# A nanobody at the helical surface of a CdiI domain

The target is a CdiI immunity protein domain-containing protein from Curtobacterium, possibly represented here by a single domain.

Target sequence: MTLGHQAELREYPLVRNLLGAIFNQDWREDHDCVEEVYEDLLDGEPRHARLARAEQIEAFVANRSEDEVDDVFRASGTGLRPRSDLGVSSREWLLAVVQRLRAQP

The binder is a 121-residue nanobody (VHH), numbered sequentially rather than by an antibody scheme.

Starting sequence: QVQLVESGGGLVQPGGSLRLSCAASGISIRYATMGWYRQAPGKQRELVARSIYGGLILYADSVKGRFTISRDNDKSTVYLQMNSLKPEDTAVYYCNIIYRYSRYEPLEESWGQGTQVTVSS

Structure prediction before any mutation:
């Protein structure tokens, strides 16, 4: 369980960055809500970087069950809990992030 | 208790448009995740669009570019604008809300009774 999911995160550095850095365990110390994080840390990146992240997220979720995605969230050390914080699965949240990254000019 | 009332369904020709509304009572939708699902006869209920608390929106691939979800917090209402309708869009459409009464309460889920959308071929 744990070793395989750590290896999976190594192959997806922009997913690892999203979960472990952008939404680190203490992200609420710098932001009041998830919308501030999206605006401050995702929307402002150059377009090529946003599209690269979206592509990695899609590749990451394409071959994984919801339980496998949940396990990766736990191994990442993220402070975001999509089910309890937002009412959506971790997989749905990641796909919604993809749609936001691609919608920005 | 939270109640959802859908409206706006009906019969429409292919290529037409409908706007579904879902009015929520008993809670503010500002901090809620709301969405639209649909179920055609003999099929499983499927997500159509979701307005996630915090500003993310997710569409099913089959409706991207044709359907638009939006919300009006002042009216406690979520909308689904459905353009370029196809016979495949024929289904009962259900509104869904995921909400809590306070940050110390667990999230709860409620569904509307559904509204029929029929796209005649």
């Amino acid at each position: 369980m744990t070793l395989g999911h750590q290896a999976e995160l190594r192959e997806y550095p922009l997913v690892r960055n999203l979960l472990g850095a952008i939404f680190n365990q203490d992200w609420r110390e710098d932001h009041d809500c998830v919308e501030e994080v999206y605006e401050d840390l995702l929307d402002g990146e150059p377009r090529h970087a946003r599209l690269a992240r979206a592509e990695q997220i899609e590749a990451f979720v394409a071959n994984r069950s919801e339980d496998e995605v949940d396990d990766v969230f736990r191994a990442s050390g993220t402070g975001l809990r999509p089910r309890s914080d937002l009412g959506v699965s971790s997989r749905e949240w990641l796909l919604a992030v993809v749609q936001r990254l691609r919608a920005q000019p | 208790q939270v109640q959802l009332v859908e409206s706006g369904g009906g019969l429409v020709q292919p290529g037409g448009s409908l706007r579904l509304s879902c009015a929520a009572s008993g809670i503010s939708i500002r901090y809620a995740t709301m969405g639209w699902y649909r179920q055609a006869p003999g099929k499983q209920r499927e997500l159509v669009a979701r307005s996630i608390y915090g500003g993310l929106i997710l569409y099913a691939d089959s409706v991207k570019g044709r359907f638009t979800i939006s919300r009006d917090n002042d009216k406690s209402t979520v909308y689904l604008q459905m353009n370029s309708l196809k016979p495949e869009d024929t289904a009962v459409y259900y509104c869904n809300i995921i909400y809590r009464y306070s940050r110390y309460e667990p999230l709860e889920e409620s569904w509307g009774q559904g509204t029929q959308v029929t796209v005649s071929s």

The target's site is mostly helical, comprising Val34, Glu35, Tyr38 and much of the stretch from Arg83 to Arg100, with Gly87 and Val88 in a loop. The binder's CDR2 covers most of it, while CDR1 and CDR3 meet target residues 84–87.

All structures, and the effects of every sequence change, are inferred by computation rather than measured. Each mutant is built on and compared with the baseline, the best design so far. Mutated positions always belong to the binder.

## 1. Tyr59, Tyr101 and Leu107

The mutant p.Tyr59Phe/p.Tyr101Leu/p.Leu107Asn is a far poorer predicted binder and cannot be placed reliably on the target. In the baseline, Tyr59 makes a backbone hydrogen bond to target Gln99, Tyr101 has no steady contact, and Leu107 rests against target Ser84. Phenylalanine could keep a backbone bond, so suspicion falls more on the polar asparagine.

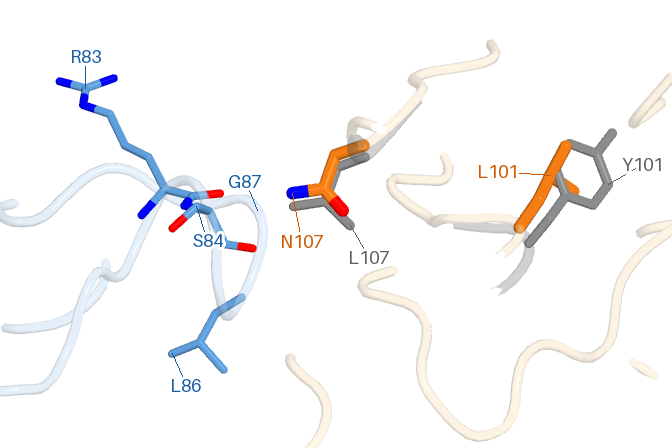
Close-up of p.Leu107Asn/p.Tyr101Leu overlaid on the baseline pose near target Arg83, Ser84, Leu86 and Gly87, with old side chains gray, new ones orange and target residues blue. Only one of the repeated predictions is pictured each time, with dashes for its possible hydrogen bonds; the text follows the consensus of the predictions, so the two can differ.

## 2. Tyr59 and Leu107

The pair p.Tyr59Phe/p.Leu107Asn is predicted to be severely damaging, again leaving the binding mode uncertain. The mutation at 101 is therefore not needed for the loss. Asparagine resembles leucine in size, but its amide is costly to shield from water and may sit badly against target Ser84.

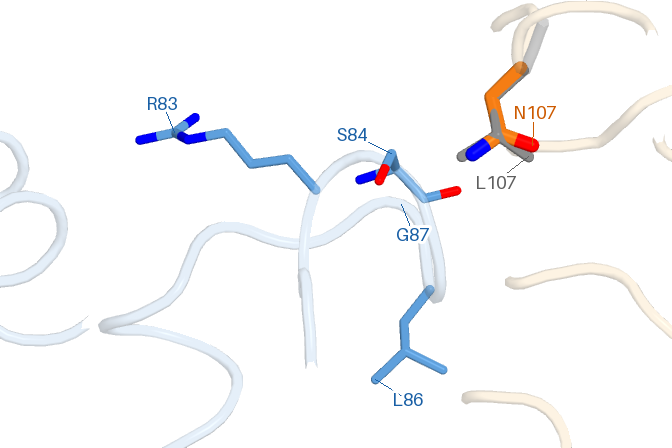
p.Leu107Asn overlaid on the baseline pose beside target Arg83, Ser84, Leu86 and Gly87.

## 3. Tyr53 and Gly54

With p.Tyr53Gly/p.Gly54Arg, the nanobody is predicted to bind worse. Tyr53 lies against target Leu86, whereas Gly53 only grazes target Glu35. Gly54 skims target Val34, Glu35 and Tyr38; Arg54 leans on Glu35 and makes a backbone hydrogen bond to it. Binder Leu107 gains contact with Leu86, but Tyr59 loses its bond to target Gln99. The new contacts apparently do not repay the lost ring and bond.

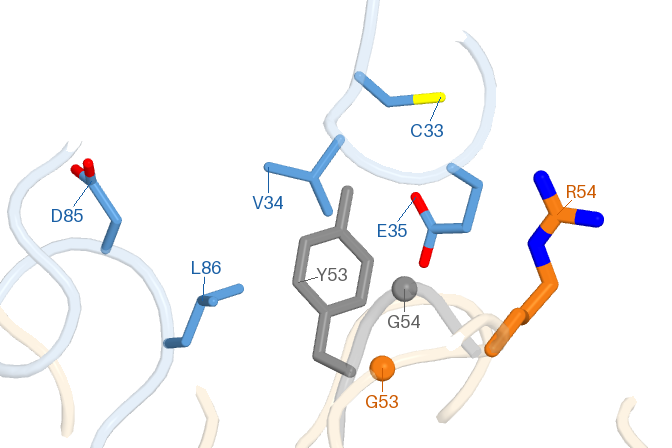
p.Tyr53Gly/p.Gly54Arg with target Val34, Glu35, Asp85 and Leu86.

## 4. Gly55, Leu56 and Leu58

The combination p.Gly55Phe/p.Leu56Arg/p.Leu58Phe is expected to be a much weaker binder, and no dependable complex emerges. Baseline Leu56 nestles among the target's Tyr38, Trp93, Ala96, Val97 and Arg100, and Leu58 lies along its Glu92, Leu95, Ala96 and Gln99. Gly55 brushes target Arg100. A charge in that largely hydrophobic patch is plausibly harmful, as is crowding by two new rings.

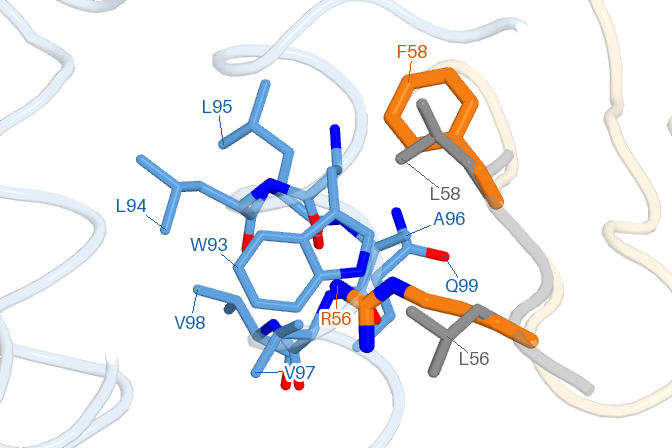
p.Leu56Arg/p.Leu58Phe overlaid on the baseline pose along target Trp93 to Gln99.

## 5. Gly55, Leu56 and Tyr59

The mutant p.Gly55Ala/p.Leu56Asn/p.Tyr59His is predicted to bind far worse, and its position on the target is unresolved. Asparagine adds no bulk at 56, but offers a polar amide to target Trp93 and Val97, which suggests that hydrophobicity matters there. The methyl group added at 55 and the histidine at 59 may also contribute.

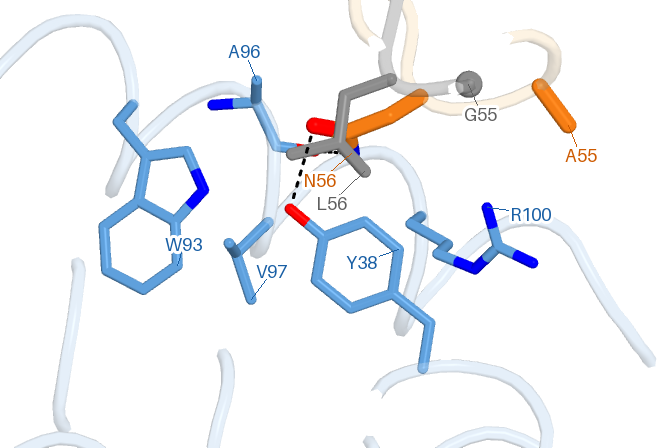
p.Leu56Asn/p.Gly55Ala with target Tyr38, Trp93, Ala96, Val97 and Arg100.

## 6. Ile52, Gly55 and Ile98

Introducing p.Ile52Lys/p.Gly55Asp/p.Ile98Val is predicted to be highly damaging. No trustworthy geometry remains. In the baseline, Ile52 and Ile98 cover the target loop at Val88 and Gly87, respectively. Lysine brings charge to a nonpolar contact, and valine shortens the reach. Asp55 might pair with target Arg100, but sacrifices glycine's backbone freedom.

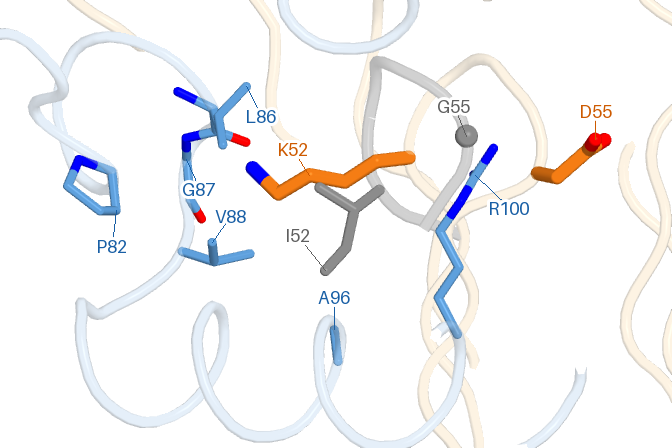
p.Ile52Lys/p.Gly55Asp overlaid on the baseline pose near target Leu86, Gly87, Val88, Ala96 and Arg100.

## 7. Arg50 and Tyr104

The mutant p.Arg50Lys/p.Tyr104Ser is a better predicted binder and becomes the baseline. Lys50 keeps the CDR2 salt bridge to target Glu92 while giving up arginine's contact with target Val88. In CDR3, neither Tyr104 nor Ser104 steadily meets the target. The slimmer cation may fit more easily, but the contacts do not show which mutation helps.

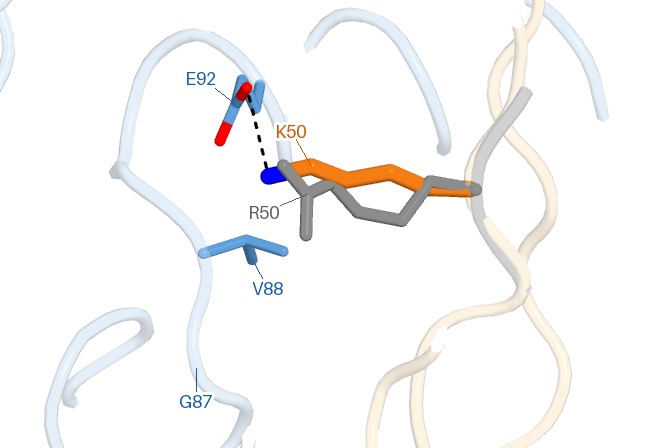
p.Arg50Lys with target Gly87, Val88 and Glu92.

## 8. Ile52 and Ile57

The double mutant p.Ile52Phe/p.Ile57Phe is expected to be a weaker binder. Phe52 retains isoleucine's contact with target Val88 and also reaches target Glu92, Trp93 and Ala96. Residue 57 stays at the fringe of target Ala96 and Gln99. Meanwhile, binder Leu56 loses target Val97, so the added bulk may be displacing a well-seated neighbour.

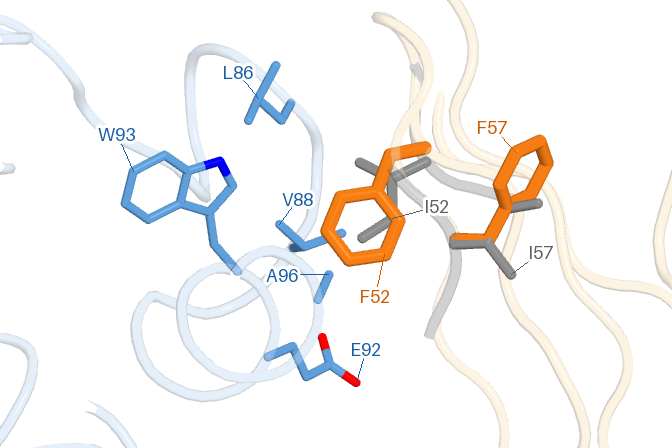
p.Ile52Phe/p.Ile57Phe with target Leu86, Val88, Glu92, Trp93 and Ala96.

## 9. Lys50, Leu56 and Arg100

With p.Lys50Arg/p.Leu56Tyr/p.Arg100Lys, predicted binding is far worse, and the nanobody finds no convincing placement. Arginine at 50 is already known to be compatible with the modelled complex, which points to the other mutations. Tyrosine may overfill the space beside target Trp93, and lysine may not reproduce the hydrogen bond from binder Arg100 to the backbone of target Ser84.

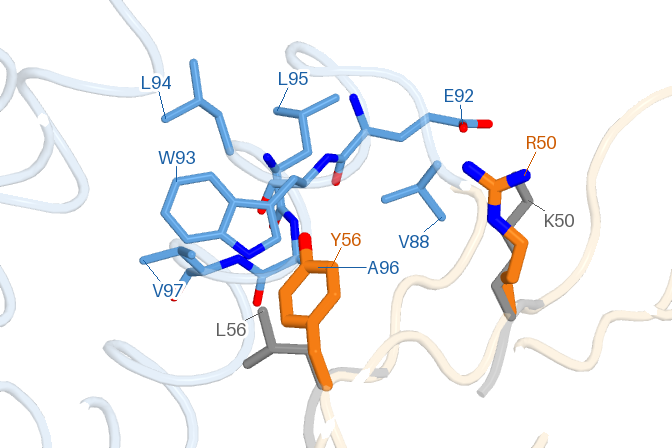
p.Leu56Tyr/p.Lys50Arg overlaid on the baseline pose near target Val88 and Glu92 to Val97.

## 10. Tyr53 and Gly54

The mutant p.Tyr53Met/p.Gly54Asn is a poorer predicted binder. Met53 still meets target Leu86, and binder Lys50 gains contact with target Val88. Asn54 grazes only Glu35 of the three target residues near Gly54. A flexible methionine may cover Leu86 less well than a ring, or position 54 may favor glycine.

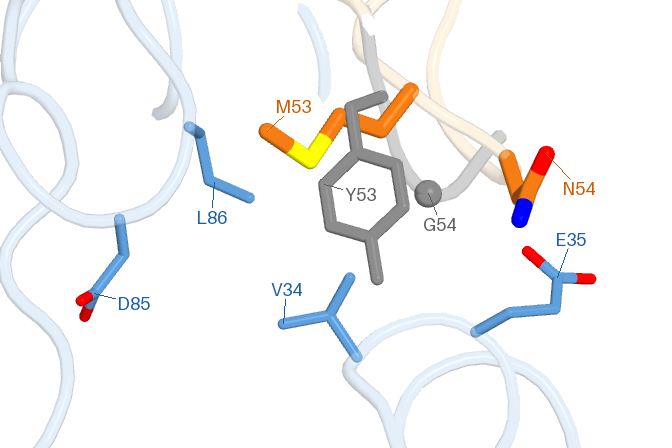
p.Tyr53Met/p.Gly54Asn with target Val34, Glu35, Asp85 and Leu86.

## 11. Leu56 and Arg100

The pair p.Leu56Phe/p.Arg100Lys is predicted to bind much worse, with no well-defined complex. Phenylalanine keeps position 56 hydrophobic, so any fault there probably lies in size or shape. As in mutant 9, however, the ring arrives together with Lys100, which puts the bond to target Ser84 at risk.

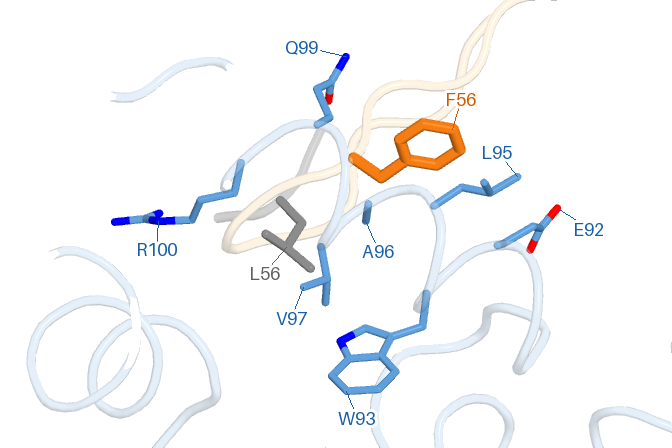
p.Leu56Phe with target Trp93, Ala96, Val97 and Arg100.

## 12. Tyr59 and Tyr101

The combination p.Tyr59Phe/p.Tyr101Leu is predicted to be advantageous and is carried forward. Phe59 preserves the backbone bond to target Gln99, which needs no side-chain hydroxyl. Leu101, like the tyrosine, has no steady contact. Binder Arg103 no longer lies close to target Arg28, perhaps relieving a repulsion. Although the baseline has changed since mutants 1 and 2, this result implicates Asn107 in their losses.

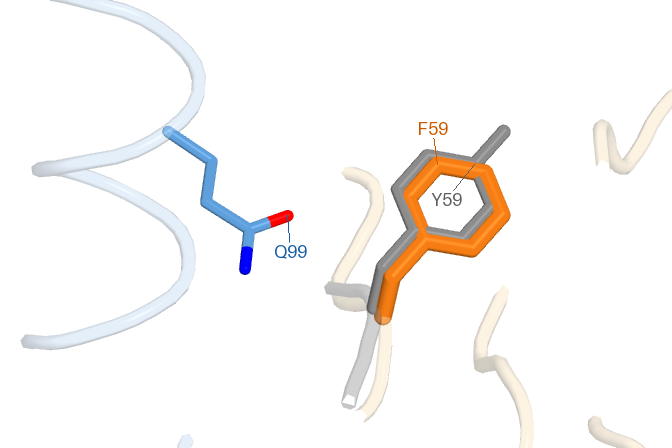
p.Tyr59Phe with target Gln99.

## 13. Gly54 and Leu107

The mutant p.Gly54Arg/p.Leu107Tyr is expected to be a far weaker binder, and its orientation is uncertain. Arg54 is compatible with a defined complex in mutant 3, though there it adjoins a glycine. Here it may crowd Tyr53, or Tyr107 may be too large for leucine's place against target Ser84.

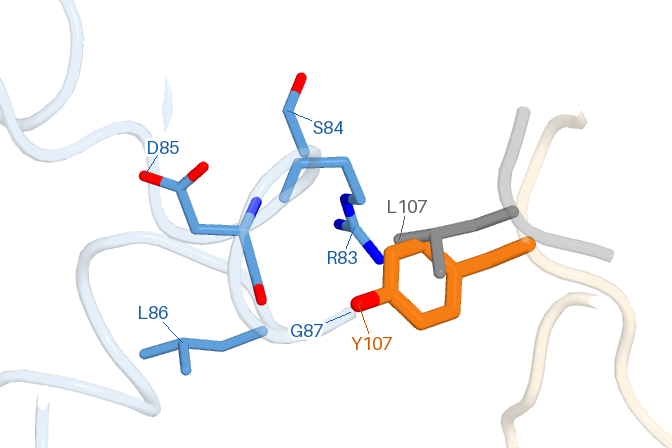
p.Leu107Tyr with target Arg83 to Gly87.

## 14. Lys50 and Tyr53

The mutant p.Lys50Arg/p.Tyr53Leu is a much poorer predicted binder. Arg50 keeps the salt bridge to target Glu92 and regains target Val88, while Leu53 still touches target Leu86. These contacts do not explain the drop, although it agrees with a preference for lysine at 50, tyrosine at 53, or both.

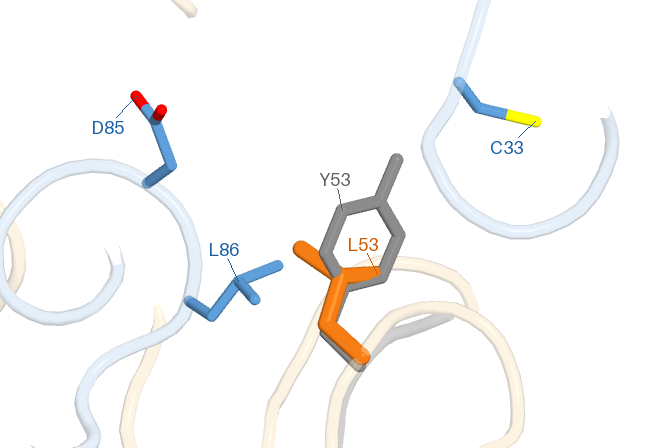
p.Tyr53Leu with target Cys33, Asp85 and Leu86.

## 15. Gly54, Leu58 and Arg100

Together, p.Gly54Tyr/p.Leu58Phe/p.Arg100Ala are predicted to be severely damaging, and the complex cannot be modelled with confidence. Alanine has no side-chain donor for the backbone of target Ser84. The rings may crowd target Glu35, near Gly54, and the helical face of Glu92, Leu95 and Ala96 that Leu58 now covers.

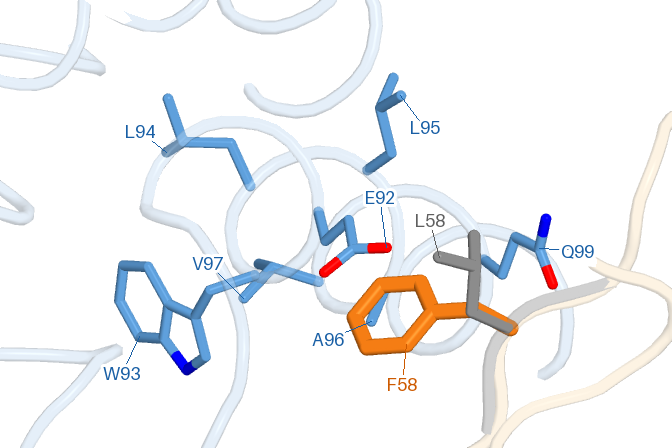
p.Leu58Phe overlaid on the baseline pose along target Glu92 to Val97 and Gln99.

## 16. Tyr53, Ile57 and Leu107

The triple mutant p.Tyr53Leu/p.Ile57Val/p.Leu107Asn is predicted to bind far worse and has no reliable placement. Valine merely trims a peripheral side chain. Losing the ring beside target Leu86 and placing an amide beside target Ser84 are likelier causes, since both recur from earlier unfavorable mutants.

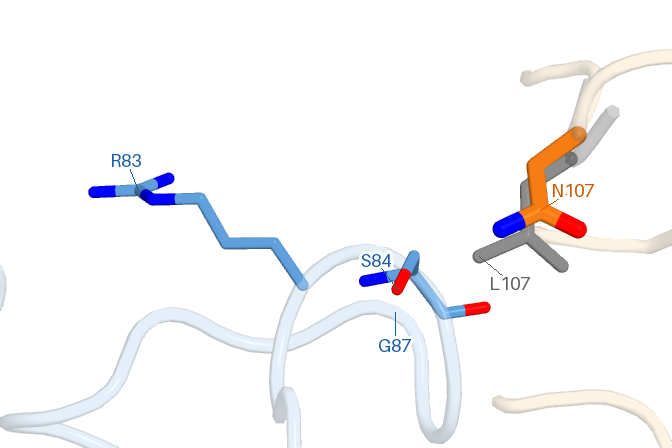
p.Leu107Asn overlaid on the baseline pose with target Arg83, Ser84 and Gly87.

## 17. Met34, Ser102 and Pro106

With p.Met34Ala/p.Ser102Gly/p.Pro106Thr, the nanobody is expected to be a stronger binder, and this becomes the baseline. None of these residues steadily contacts the target before or after, so any explanation is indirect. Ala34 may alter the support beneath CDR1, while Gly102 and Thr106 may let CDR3 settle more comfortably.

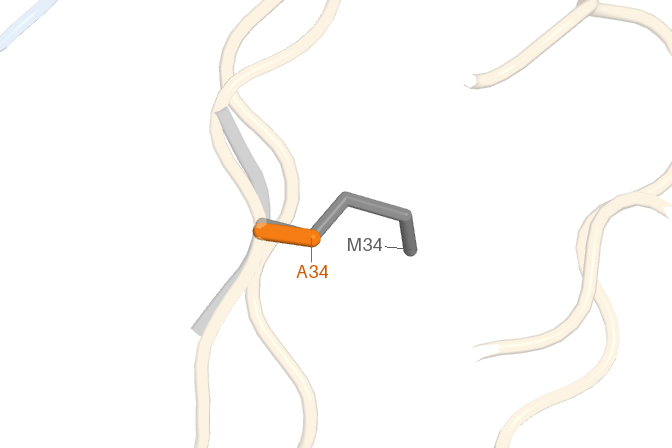
p.Met34Ala, with no target residue close enough to be drawn.

## 18. Ile57, Leu58 and Phe59

The mutant p.Ile57Val/p.Leu58Ile/p.Phe59Val is a far poorer predicted binder. Residue 57 remains peripheral, but Ile58 loses target Leu95 while keeping Glu92 and Ala96. Val59 only skims target Gln99, without the backbone bond, and binder framework residue Lys64 loses the contact it has by now formed with Gln99. Beta-branched side chains at 58 and 59 may follow the target helix less closely.

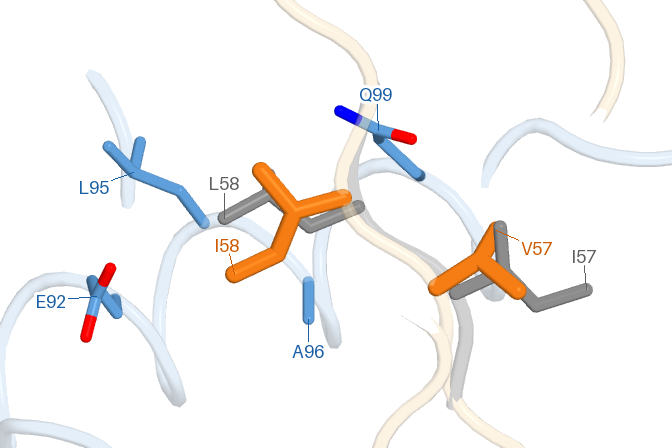
p.Leu58Ile/p.Ile57Val with target Glu92, Leu95, Ala96 and Gln99.

## 19. Thr33, Ile57 and Phe59

The combination p.Thr33Met/p.Ile57Val/p.Phe59Asn is predicted to bind much worse, leaving no credible arrangement of the partners. Thr33 in CDR1 hydrogen-bonds to the backbone of target Leu86, which the longer methionine, lacking a hydroxyl, cannot imitate. Asn59 may also unsettle the bond to target Gln99, and a contribution from Val57 cannot be excluded.

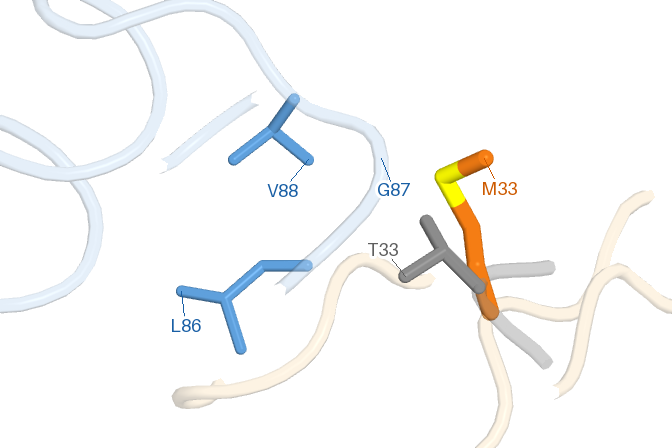
p.Thr33Met with target Leu86, Gly87 and Val88.

## The resulting design and its site

The best design is mutant 17, which carries p.Met34Ala/p.Arg50Lys/p.Tyr59Phe/p.Tyr101Leu/p.Ser102Gly/p.Tyr104Ser/p.Pro106Thr. It is a far better predicted binder than the starting nanobody, with a confidently modelled interface.

Final sequence: QVQLVESGGGLVQPGGSLRLSCAASGISIRYATAGWYRQAPGKQRELVAKSIYGGLILFADSVKGRFTISRDNDKSTVYLQMNSLKPEDTAVYYCNIIYRLGRSETLEESWGQGTQVTVSS

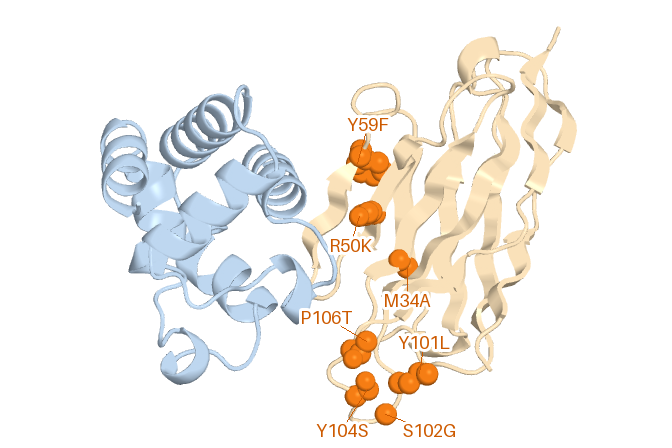
The whole final complex, with the target pale blue, the binder pale orange and side chains that differ from the start as orange spheres.

The predictions favor aliphatic side chains of moderate size at the centre of this site: binder Leu56 among target Tyr38, Trp93, Ala96 and Val97, Leu58 against target Leu95, and Ile52 on target Val88. Along target residues 84–87, they favor the binder's Tyr53 ring, Ile98 and Leu107.

Polar contacts complete the modelled fit. Binder Lys50 pairs with target Glu92, while Thr33 and Arg100 hydrogen-bond to the target backbone at Leu86 and Ser84. Target Gln99 makes a hydrogen bond with the backbone of Phe59 and touches Lys64.

Because mutations always come in groups, these preferences remain inferences. The predictions argue against polar or aromatic replacements at 52, 56 and 107, a ring or beta-branch at 58, loss of the rings at 53 and 59, side chains at Gly54 and Gly55, and replacement of the donors at 33 and 100. They favor keeping the central contacts intact, with conservative changes at 50 and 59 and freer variation at CDR positions that do not touch the target.